# Reading a Helix-and-Loop Site: A Minibinder for an ABM Domain Protein

## The target and its site

The target is an ABM domain-containing protein from a Marinimicrobia bacterium, and the sequence shown may be one domain of it.

Target sequence: MHCRITKINHKPDSIDDLLEYLKSVESDVNSIEGLHSVTMVNISETESIAFSEYENEEQMNNAGKKYREIMGGMAQYFSGPPEMSNGDAVWSWSK

The site has two neighbouring parts. One is a helical stretch with charged Lys65 and Arg68 beside Met71, Gly72 and Ala75. The other is a loop, Phe78 to Pro82, that leads to Met84 on a strand.

The binder is an 85-residue minibinder whose chain runs helix, four strands, helix. Its strands do most of the touching. Phe36 lies on the target's helical stretch, Trp38 and Phe45 cover the loop, and the acids Glu33, Asp47 and Glu49 face Lys65 and Arg68.

Starting sequence: QEAREILEQIEEIREKLEELRENPEEKYRVTGENLFAWLSSNSAFIDYELNGKVVELTVYGDNPDEFREKLERLLEIIEEAIRRQ

Structure prediction before any mutation:
């Protein structure tokens, strides 16, 4: 599994609108080949972290066009640039 | 082709940077099939894809002049890398 971590800096009072936008693009998210999961964690009025898992790095790269389209729509709520990283899942546990 | 489109979008980024001199409170987006950029007066995000490789960059400056200098230097590096291919 290859993971993407995105810190989203968003306007205060925008989280509900941001979540409504994400709901509106769920079919686009579902269309992404190799995407296994996405979780968004709201950590403050202006900060959220998205964590996504792809089958491999190639599938994450192949999602680039759709990812940029979704990011473009979220950008209306940004208060600063997103901060991103990616890497292999080297340890995972779930129940 | 991907490379030509990205180079054209970099020029659009420069145009938006000039608009930011007169409109420092604005936020601008540059979008294309192979590049997305978000721009403010002191920070930017650029995501582009060329030959299957994705590059994602975040730039901050303490003030608009420092930011512009950093971003322009980064854009020149990207352009040189693209043209060498």
């Amino acid at each position: 599994m290859h993971c993407r971590i995105t810190k989203i800096n968003h306007k205060p009072d925008s989280i509900d609108d941001l979540l409504e936008y994400l709901k509106s693009v769920e079919s686009d998210v579902n269309s992404i080949e190799g995407l296994h999961s996405v979780t968004m964690v709201n950590i403050s009025e202006t900060e959220s972290i998205a964590f996504s898992e792809y089958e491999n790095e190639e599938q994450m790269n192949n999602a680039g066009k759709k990812y940029r389209e979704i990011m473009g729509g979220m950008a209306q709520y940004f208060s600063g640039p997103p901060e991103m990283s990616n890497g292999d899942a080297v340890w995972s546990w779930s129940k | 082709q991907e490379a030509r489109e990205i180079l054209e979008q970099i020029e659009e980024i420069r145009e938006k940077l000039e608009e930011l001199r007169e409109n420092p409170e604005e936020k601008y987006r540059v979008t294309g099939e192979n590049l997305f950029a978000w721009l403010s007066s002191n920070s930017a995000f650029i995501d582009y894809e060329l030959n299957g490789k994705v590059v994602e960059l975040t730039v901050y400056g303490d003030n608009p002049d420092e930011f512009r200098e950093k971003l322009e230097r980064l854009l020149e590096i990207i352009e040189e890398a693209i043209r060498r291919q």

Every rise, fall or draw below is a computed estimate, as are the structures; nothing here has been measured, and whether any design really binds is unknown. Each design is compared with the parent sequence, meaning the best one so far.

## The second helix and the leading end

Problem: Please excuse the basic question, but what does E72L do to predicted affinity for the target? Glu72 sits on the binder's second helix and has no steady target contact.

Solution: It leaves it alone, by prediction, and the parent sequence stays as it was. Leu72 has no steady contact either, so trading charge for grease here probably has little to act on at the interface.

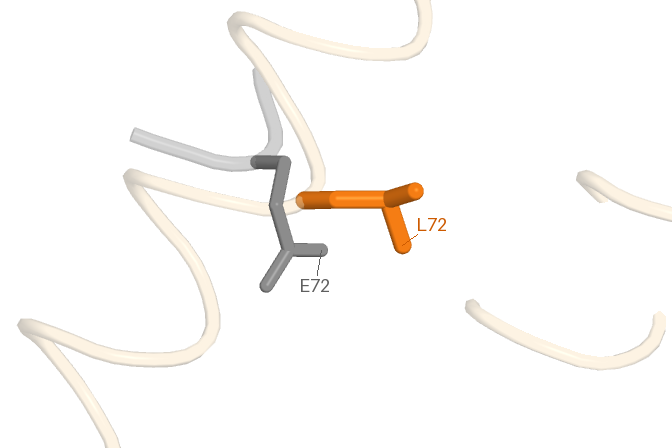
Close-up of E72L, with the old side chain in gray and the new one in orange; no target residue, which would be blue, is close enough to be drawn. Throughout, dashed lines are the polar contacts of just the one model drawn; only those that persist from model to model count as bonds in the text.

Problem: Predict the outcome of Q1S on complex formation with the target. Gln1 is in the loose leading end of the binder and makes no steady contact.

Solution: Complex formation is predicted to be unaffected, and the swap is not carried forward. Ser1 is smaller but equally out of touch with the target, which likely explains the draw.

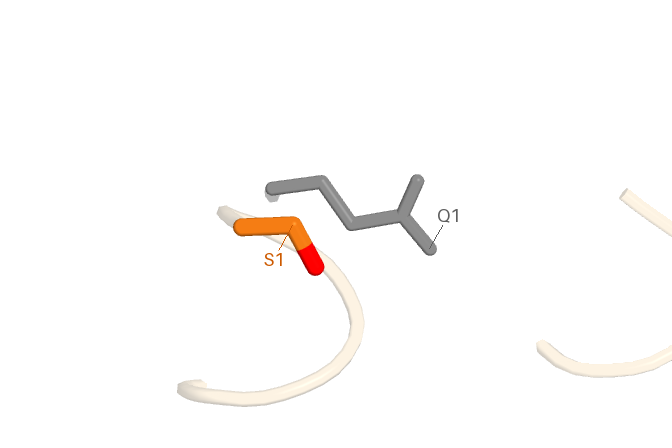
Close-up of Q1S, with no target residue close enough to be drawn.

## The strands facing Arg68 and Pro81

Problem: Is it true that D47N would leave predicted binding unaffected? Asp47, on the third strand, packs against the target's Arg68 and forms a salt bridge with it.

Solution: Yes, essentially unaffected in the model; the parent sequence is kept. Asn47 still packs against Arg68 and replaces the salt bridge with a hydrogen bond. A polar, uncharged side chain can apparently stand in for the acid here.

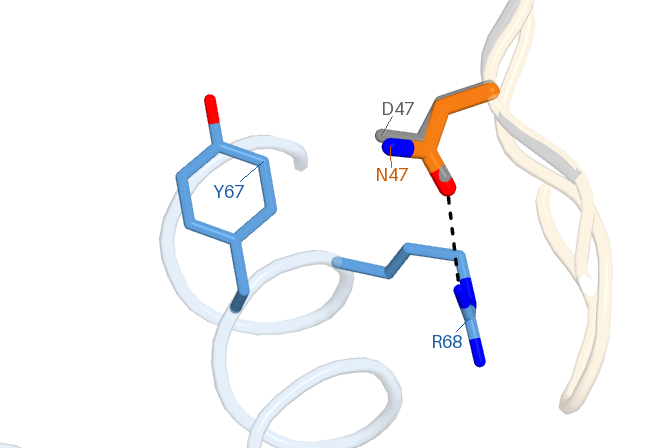
Close-up of D47N beside the target's Tyr67 and Arg68.

Problem: Is this binder predicted to be a worse one after S43G than the parent sequence is? Ser43, on the third strand, packs against the target's Pro81.

Solution: No, it is expected to bind about the same, and Ser43 remains in the parent. Gly43, with no side chain, only grazes Pro81. The small contact made by Ser43 probably contributes little.

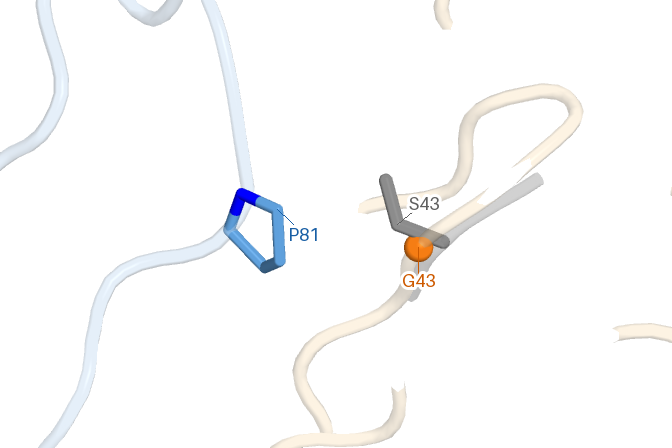
Close-up of S43G beside the target's Pro81.

Problem: True or false: Y60F makes the binder a weaker predicted binder of the target. Tyr60, on the fourth strand, packs against Pro81 and hydrogen-bonds to the target's Glu83.

Solution: True, it is predicted to become weaker, and the swap is dropped. The modelled complex is too uncertain for new contacts to be read. Phe60 keeps the aromatic ring but lacks the hydroxyl, so losing the bond to Glu83 may be part of the cost.

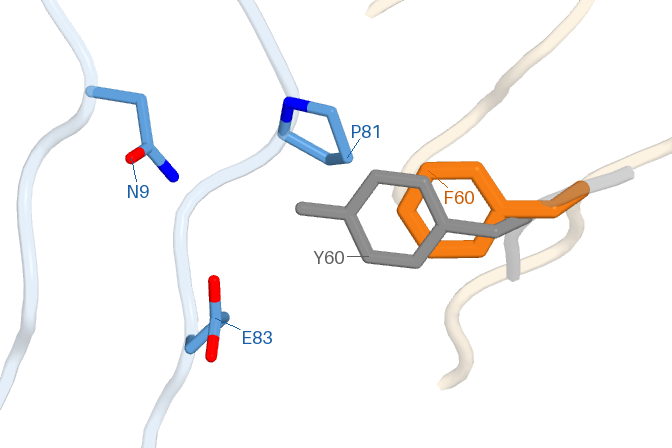
Close-up of Y60F beside the target's Asn9, Pro81 and Glu83.

Problem: What does A44M do to predicted affinity? Ala44, on the third strand, has only a marginal contact with Pro81.

Solution: Nothing much: affinity is predicted to hold level, and the parent sequence stands. Met44 is larger, yet its contact with Pro81 is just as slight. Elsewhere, the binder's Arg29 picks up packing against the target's Gln76, with no visible benefit.

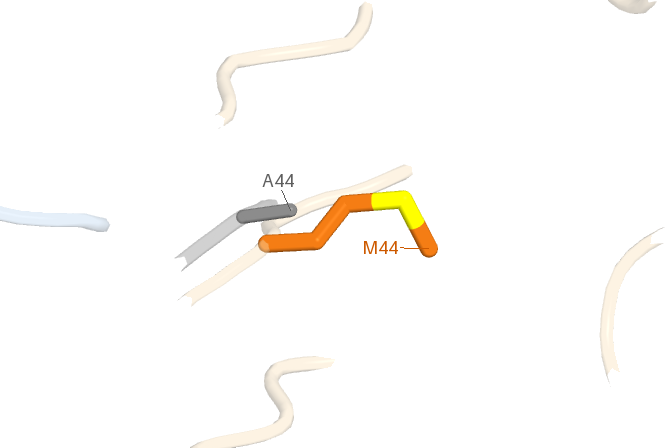
Close-up of A44M, with no target residue close enough to be drawn.

## The helices and the fourth strand

Problem: Predict the outcome of I82V on complex formation. Ile82 is on the second helix, without a steady target contact.

Solution: Complex formation is predicted to be favoured, so Val82 joins the parent sequence. Val82 does not touch the target steadily either, so the contacts do not explain the gain. An indirect effect within the binder is possible, but unproven.

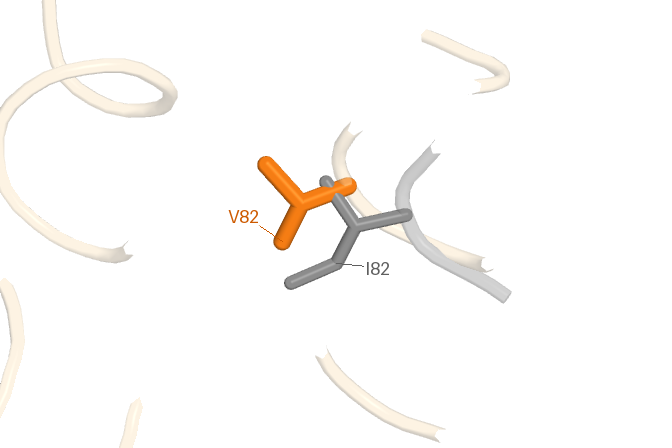
Close-up of I82V, with no target residue close enough to be drawn.

Problem: Is it true that E33D, T58I and Y60Q together would leave predicted binding unaffected? Glu33, in a loop, packs against Lys65 and hydrogen-bonds to Arg68 through its own backbone. On the fourth strand, Thr58 packs against Pro81 and bonds to the backbone of Pro82, while Tyr60 packs against Pro81 and Glu83 and hydrogen-bonds to Glu83.

Solution: No, binding is predicted to drop, and the parent keeps all three original residues. No reliable contacts can be read from the new model. Ile58 cannot make the side-chain hydrogen bond that Thr58 did, and Gln60 has no aromatic ring; either might hurt, but the three swaps are not separated here.

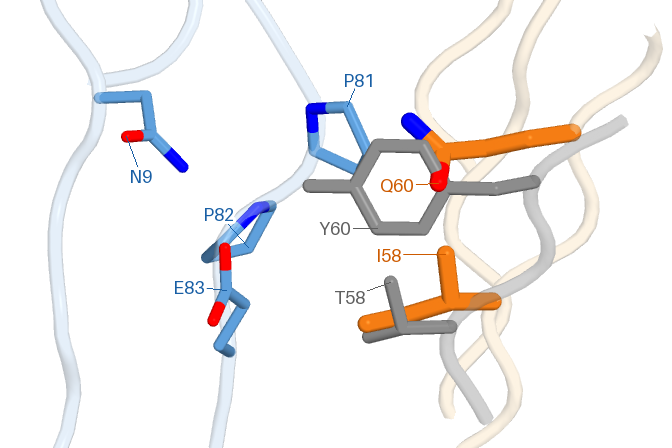
Close-up of T58I and Y60Q beside the target's Asn9, Pro81, Pro82 and Glu83.

Problem: Is the binder predicted to bind worse after R4E than the parent sequence does? This is the binder's own Arg4, on its first helix, with no steady target contact.

Solution: No, the two are predicted to bind about equally well, and Arg4 stays. Glu4 reverses the charge but also makes no steady contact, so the change probably goes unnoticed at the interface.

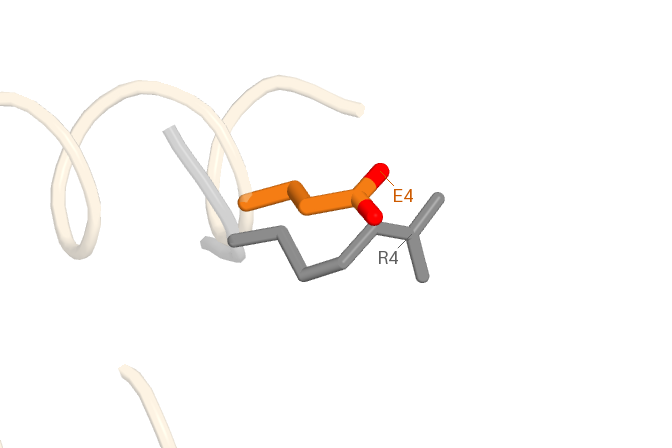
Close-up of R4E, with no target residue close enough to be drawn.

Problem: True or false: E56Q makes the binder a weaker predicted binder. Glu56, on the fourth strand, forms a salt bridge with the target's Arg4 and packs against Met84.

Solution: False, it is predicted to become a stronger binder, and Gln56 enters the parent sequence. Gln56 keeps the packing on Met84 but loses the salt bridge. One plausible reading is that a neutral side chain sits more easily beside greasy Met84 than a charged one.

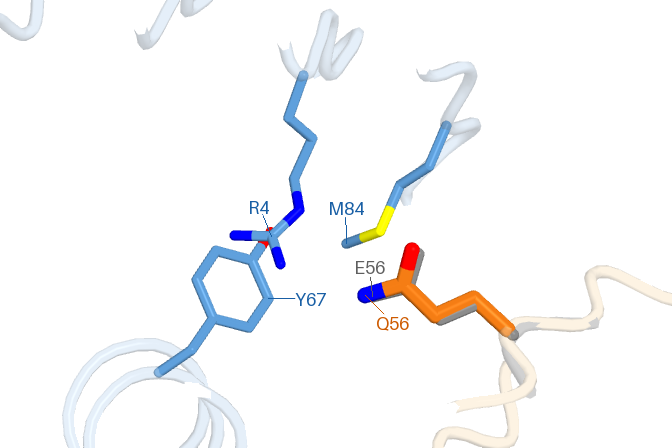
Close-up of E56Q beside the target's Arg4, Tyr67 and Met84.

## The end near Lys65 and Arg68

Problem: What do F36Y, D47Y and E49K, made together, do to predicted affinity? Phe36, on the second strand, packs against Arg68, Met71, Gly72 and Ala75. On the third strand, Asp47 packs against Arg68 and forms a salt bridge with it, and Glu49 forms another.

Solution: They reduce it greatly, by prediction, and none is carried forward. The model gives no dependable new contacts. Two acids facing Arg68 are gone, and Lys49 puts a positive charge near another, which probably repels. How much each swap contributes is unknown.

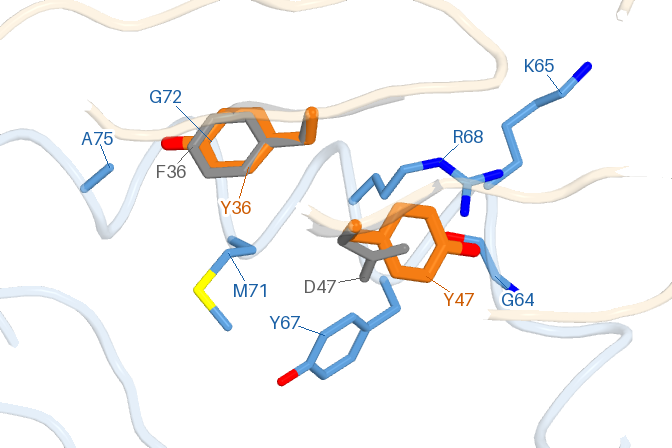
Close-up of F36Y and D47Y laid onto the earlier design's pose, beside target residues including Lys65, Arg68, Met71, Gly72 and Ala75.

Problem: Predict the outcome of E33D alone on complex formation. Glu33 packs against Lys65, forms a salt bridge with it, and hydrogen-bonds to Arg68 through its backbone.

Solution: Predicted to leave complex formation unaffected; Glu33 stays in the parent. Asp33 keeps the salt bridge and the backbone bond but loses the packing. The retained negative charge may be what matters more.

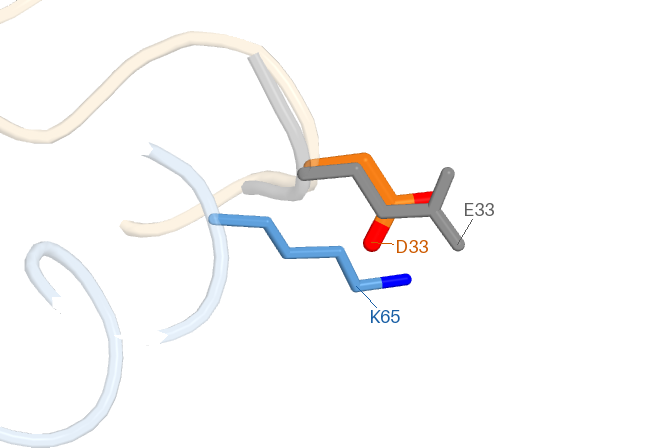
Close-up of E33D beside the target's Lys65.

Problem: Is it true that D47E would leave predicted binding unaffected? Asp47 still packs against Arg68 and holds a salt bridge with it.

Solution: No, binding is predicted to drop, so Asp47 remains. Glu47 shows the same packing and the same salt bridge, so the listed contacts do not account for the loss.

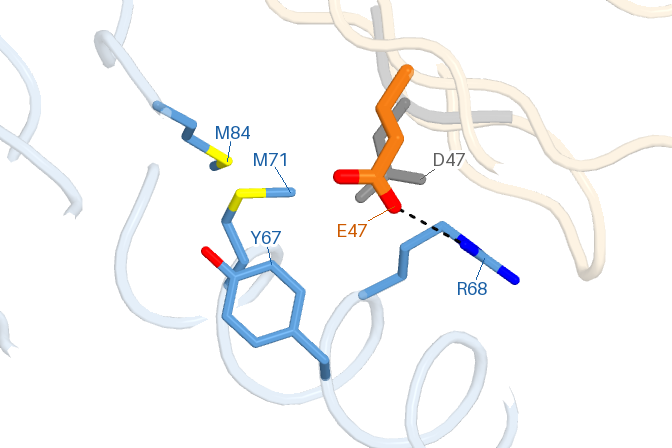
Close-up of D47E beside the target's Tyr67, Arg68, Met71 and Met84.

Problem: Is the binder predicted to be worse after E33S, F36L and Y48Q than the parent sequence is? Glu33 holds Lys65 by packing and a salt bridge, and reaches Arg68 through its backbone. Phe36 packs against Arg68, Met71, Gly72 and Ala75. Tyr48, on the third strand, only brushes Arg68.

Solution: Yes, it is predicted to bind far worse, and the parent is unchanged. The new contacts cannot be read with confidence. Ser33 has no charge to offer Lys65 and Leu36 has no aromatic ring, so both are suspects, but the trio leaves the blame undivided.

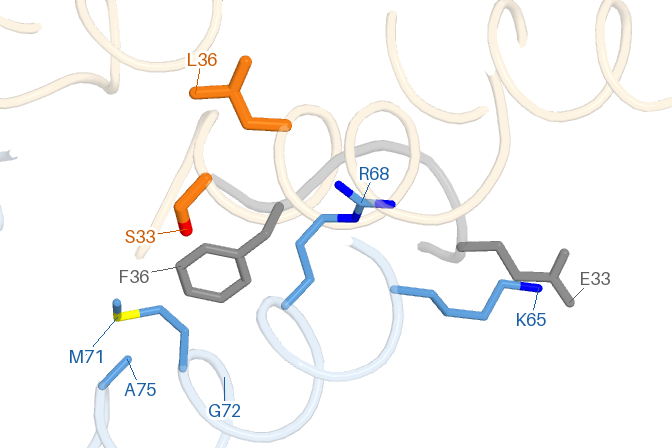
Close-up of F36L and E33S laid onto the earlier design's pose, beside the target's Lys65, Arg68, Met71, Gly72 and Ala75.

## From Gly72 back to Lys65

Problem: True or false: K27S, R29S and D47E together make the binder a weaker predicted binder. Lys27, in a loop, barely reaches Ser79. Arg29, on the first strand, hydrogen-bonds to the backbone of Gly72 and packs against Ala75. Asp47 packs against and salt-bridges Arg68.

Solution: False, it is predicted to become stronger, and all three swaps join the parent sequence. Ser27 and Ser29 make only faint contacts, while Glu47 keeps both links to Arg68. Elsewhere, Thr31 gains packing on Gly72, Phe36 on Phe78 and Glu49 on Arg68, though Thr58 and Tyr60 lose their hydrogen bonds. D47E alone was predicted to hurt, so the serines, singly or together, seem to change its setting; perhaps their small size lets neighbours settle closer.

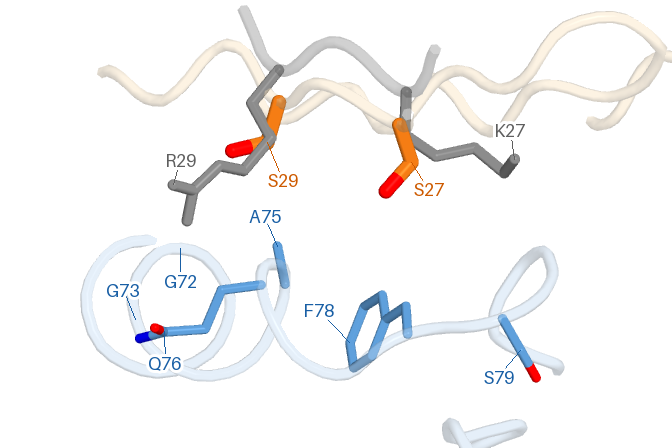
Close-up of R29S and K27S beside target residues including Gly72, Ala75, Phe78 and Ser79.

Problem: What do E33D, N42D and E76D together do to predicted affinity? Glu33 packs against Lys65 and hydrogen-bonds to Arg68 through its backbone. Asn42, in a loop, and Glu76, on the second helix, have no steady target contact.

Solution: They leave it about level, by prediction, and the parent sequence is retained. Asp33 keeps both contacts and adds a salt bridge with Lys65, but Asn34 loses its hydrogen bond to Lys65 and Glu49 its packing on Arg68. These gains and losses may roughly cancel.

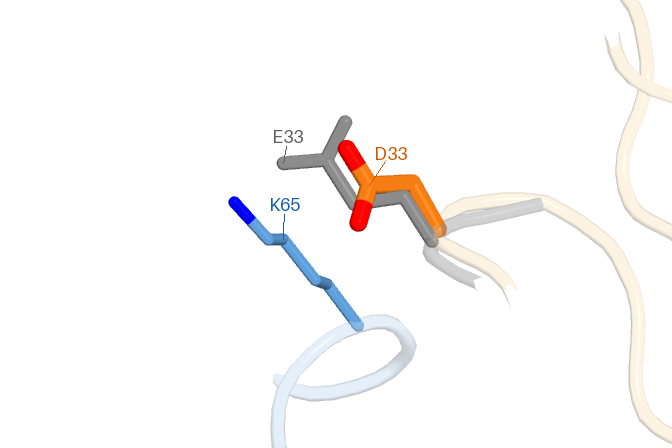
Close-up of E33D beside the target's Lys65.

The overall best is therefore the parent sequence carrying K27S, R29S, D47E, E56Q and I82V. It is predicted to be far better than the starting design.

Final sequence: QEAREILEQIEEIREKLEELRENPEESYSVTGENLFAWLSSNSAFIEYELNGKVVQLTVYGDNPDEFREKLERLLEIIEEAVRRQ

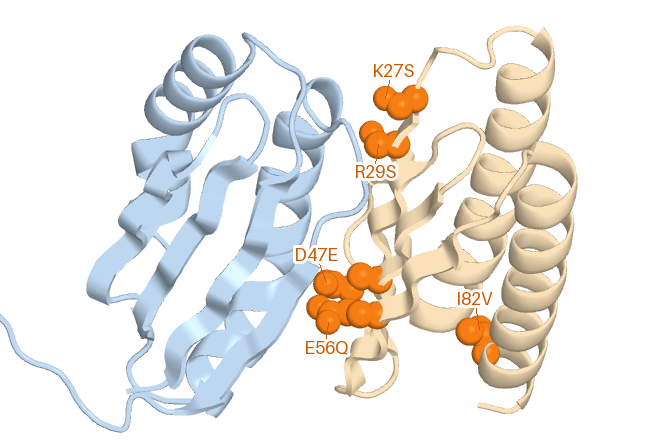
The whole final complex, with the target in pale blue, the binder in pale orange and the side chains that differ from the start as orange spheres.

## What this target wants from a binder

The predictions favor aromatic side chains over the greasy surface: Phe36 on Met71, Gly72, Ala75 and Phe78, Trp38 across the loop, and Phe45 on Pro81, Pro82 and Met84. Only Phe36 was varied, always alongside other swaps, so its importance is likely rather than isolated.

Lys65 and Arg68 appear to suit acids at 33, 47 and 49. At 33, Asp does about as well as Glu. At 47, Asn matches Asp in the starting design, while Glu looks worse alone but is part of a gain with Ser27 and Ser29. Avoid placing a positive charge at 49, a caution drawn from chemistry and one grouped result.

Keep Tyr60: Phe alone is predicted to hurt, and Gln appears only in a losing group. Its bond to Glu83 cannot be the whole story, because the final model lacks it. Thr58 is best left alone, though its role is untested by itself. Beside Met84, neutral Gln56 is favored over Glu. Ser43 tolerates Gly, and most swaps away from the target change little, with I82V a reminder that contacts do not explain everything.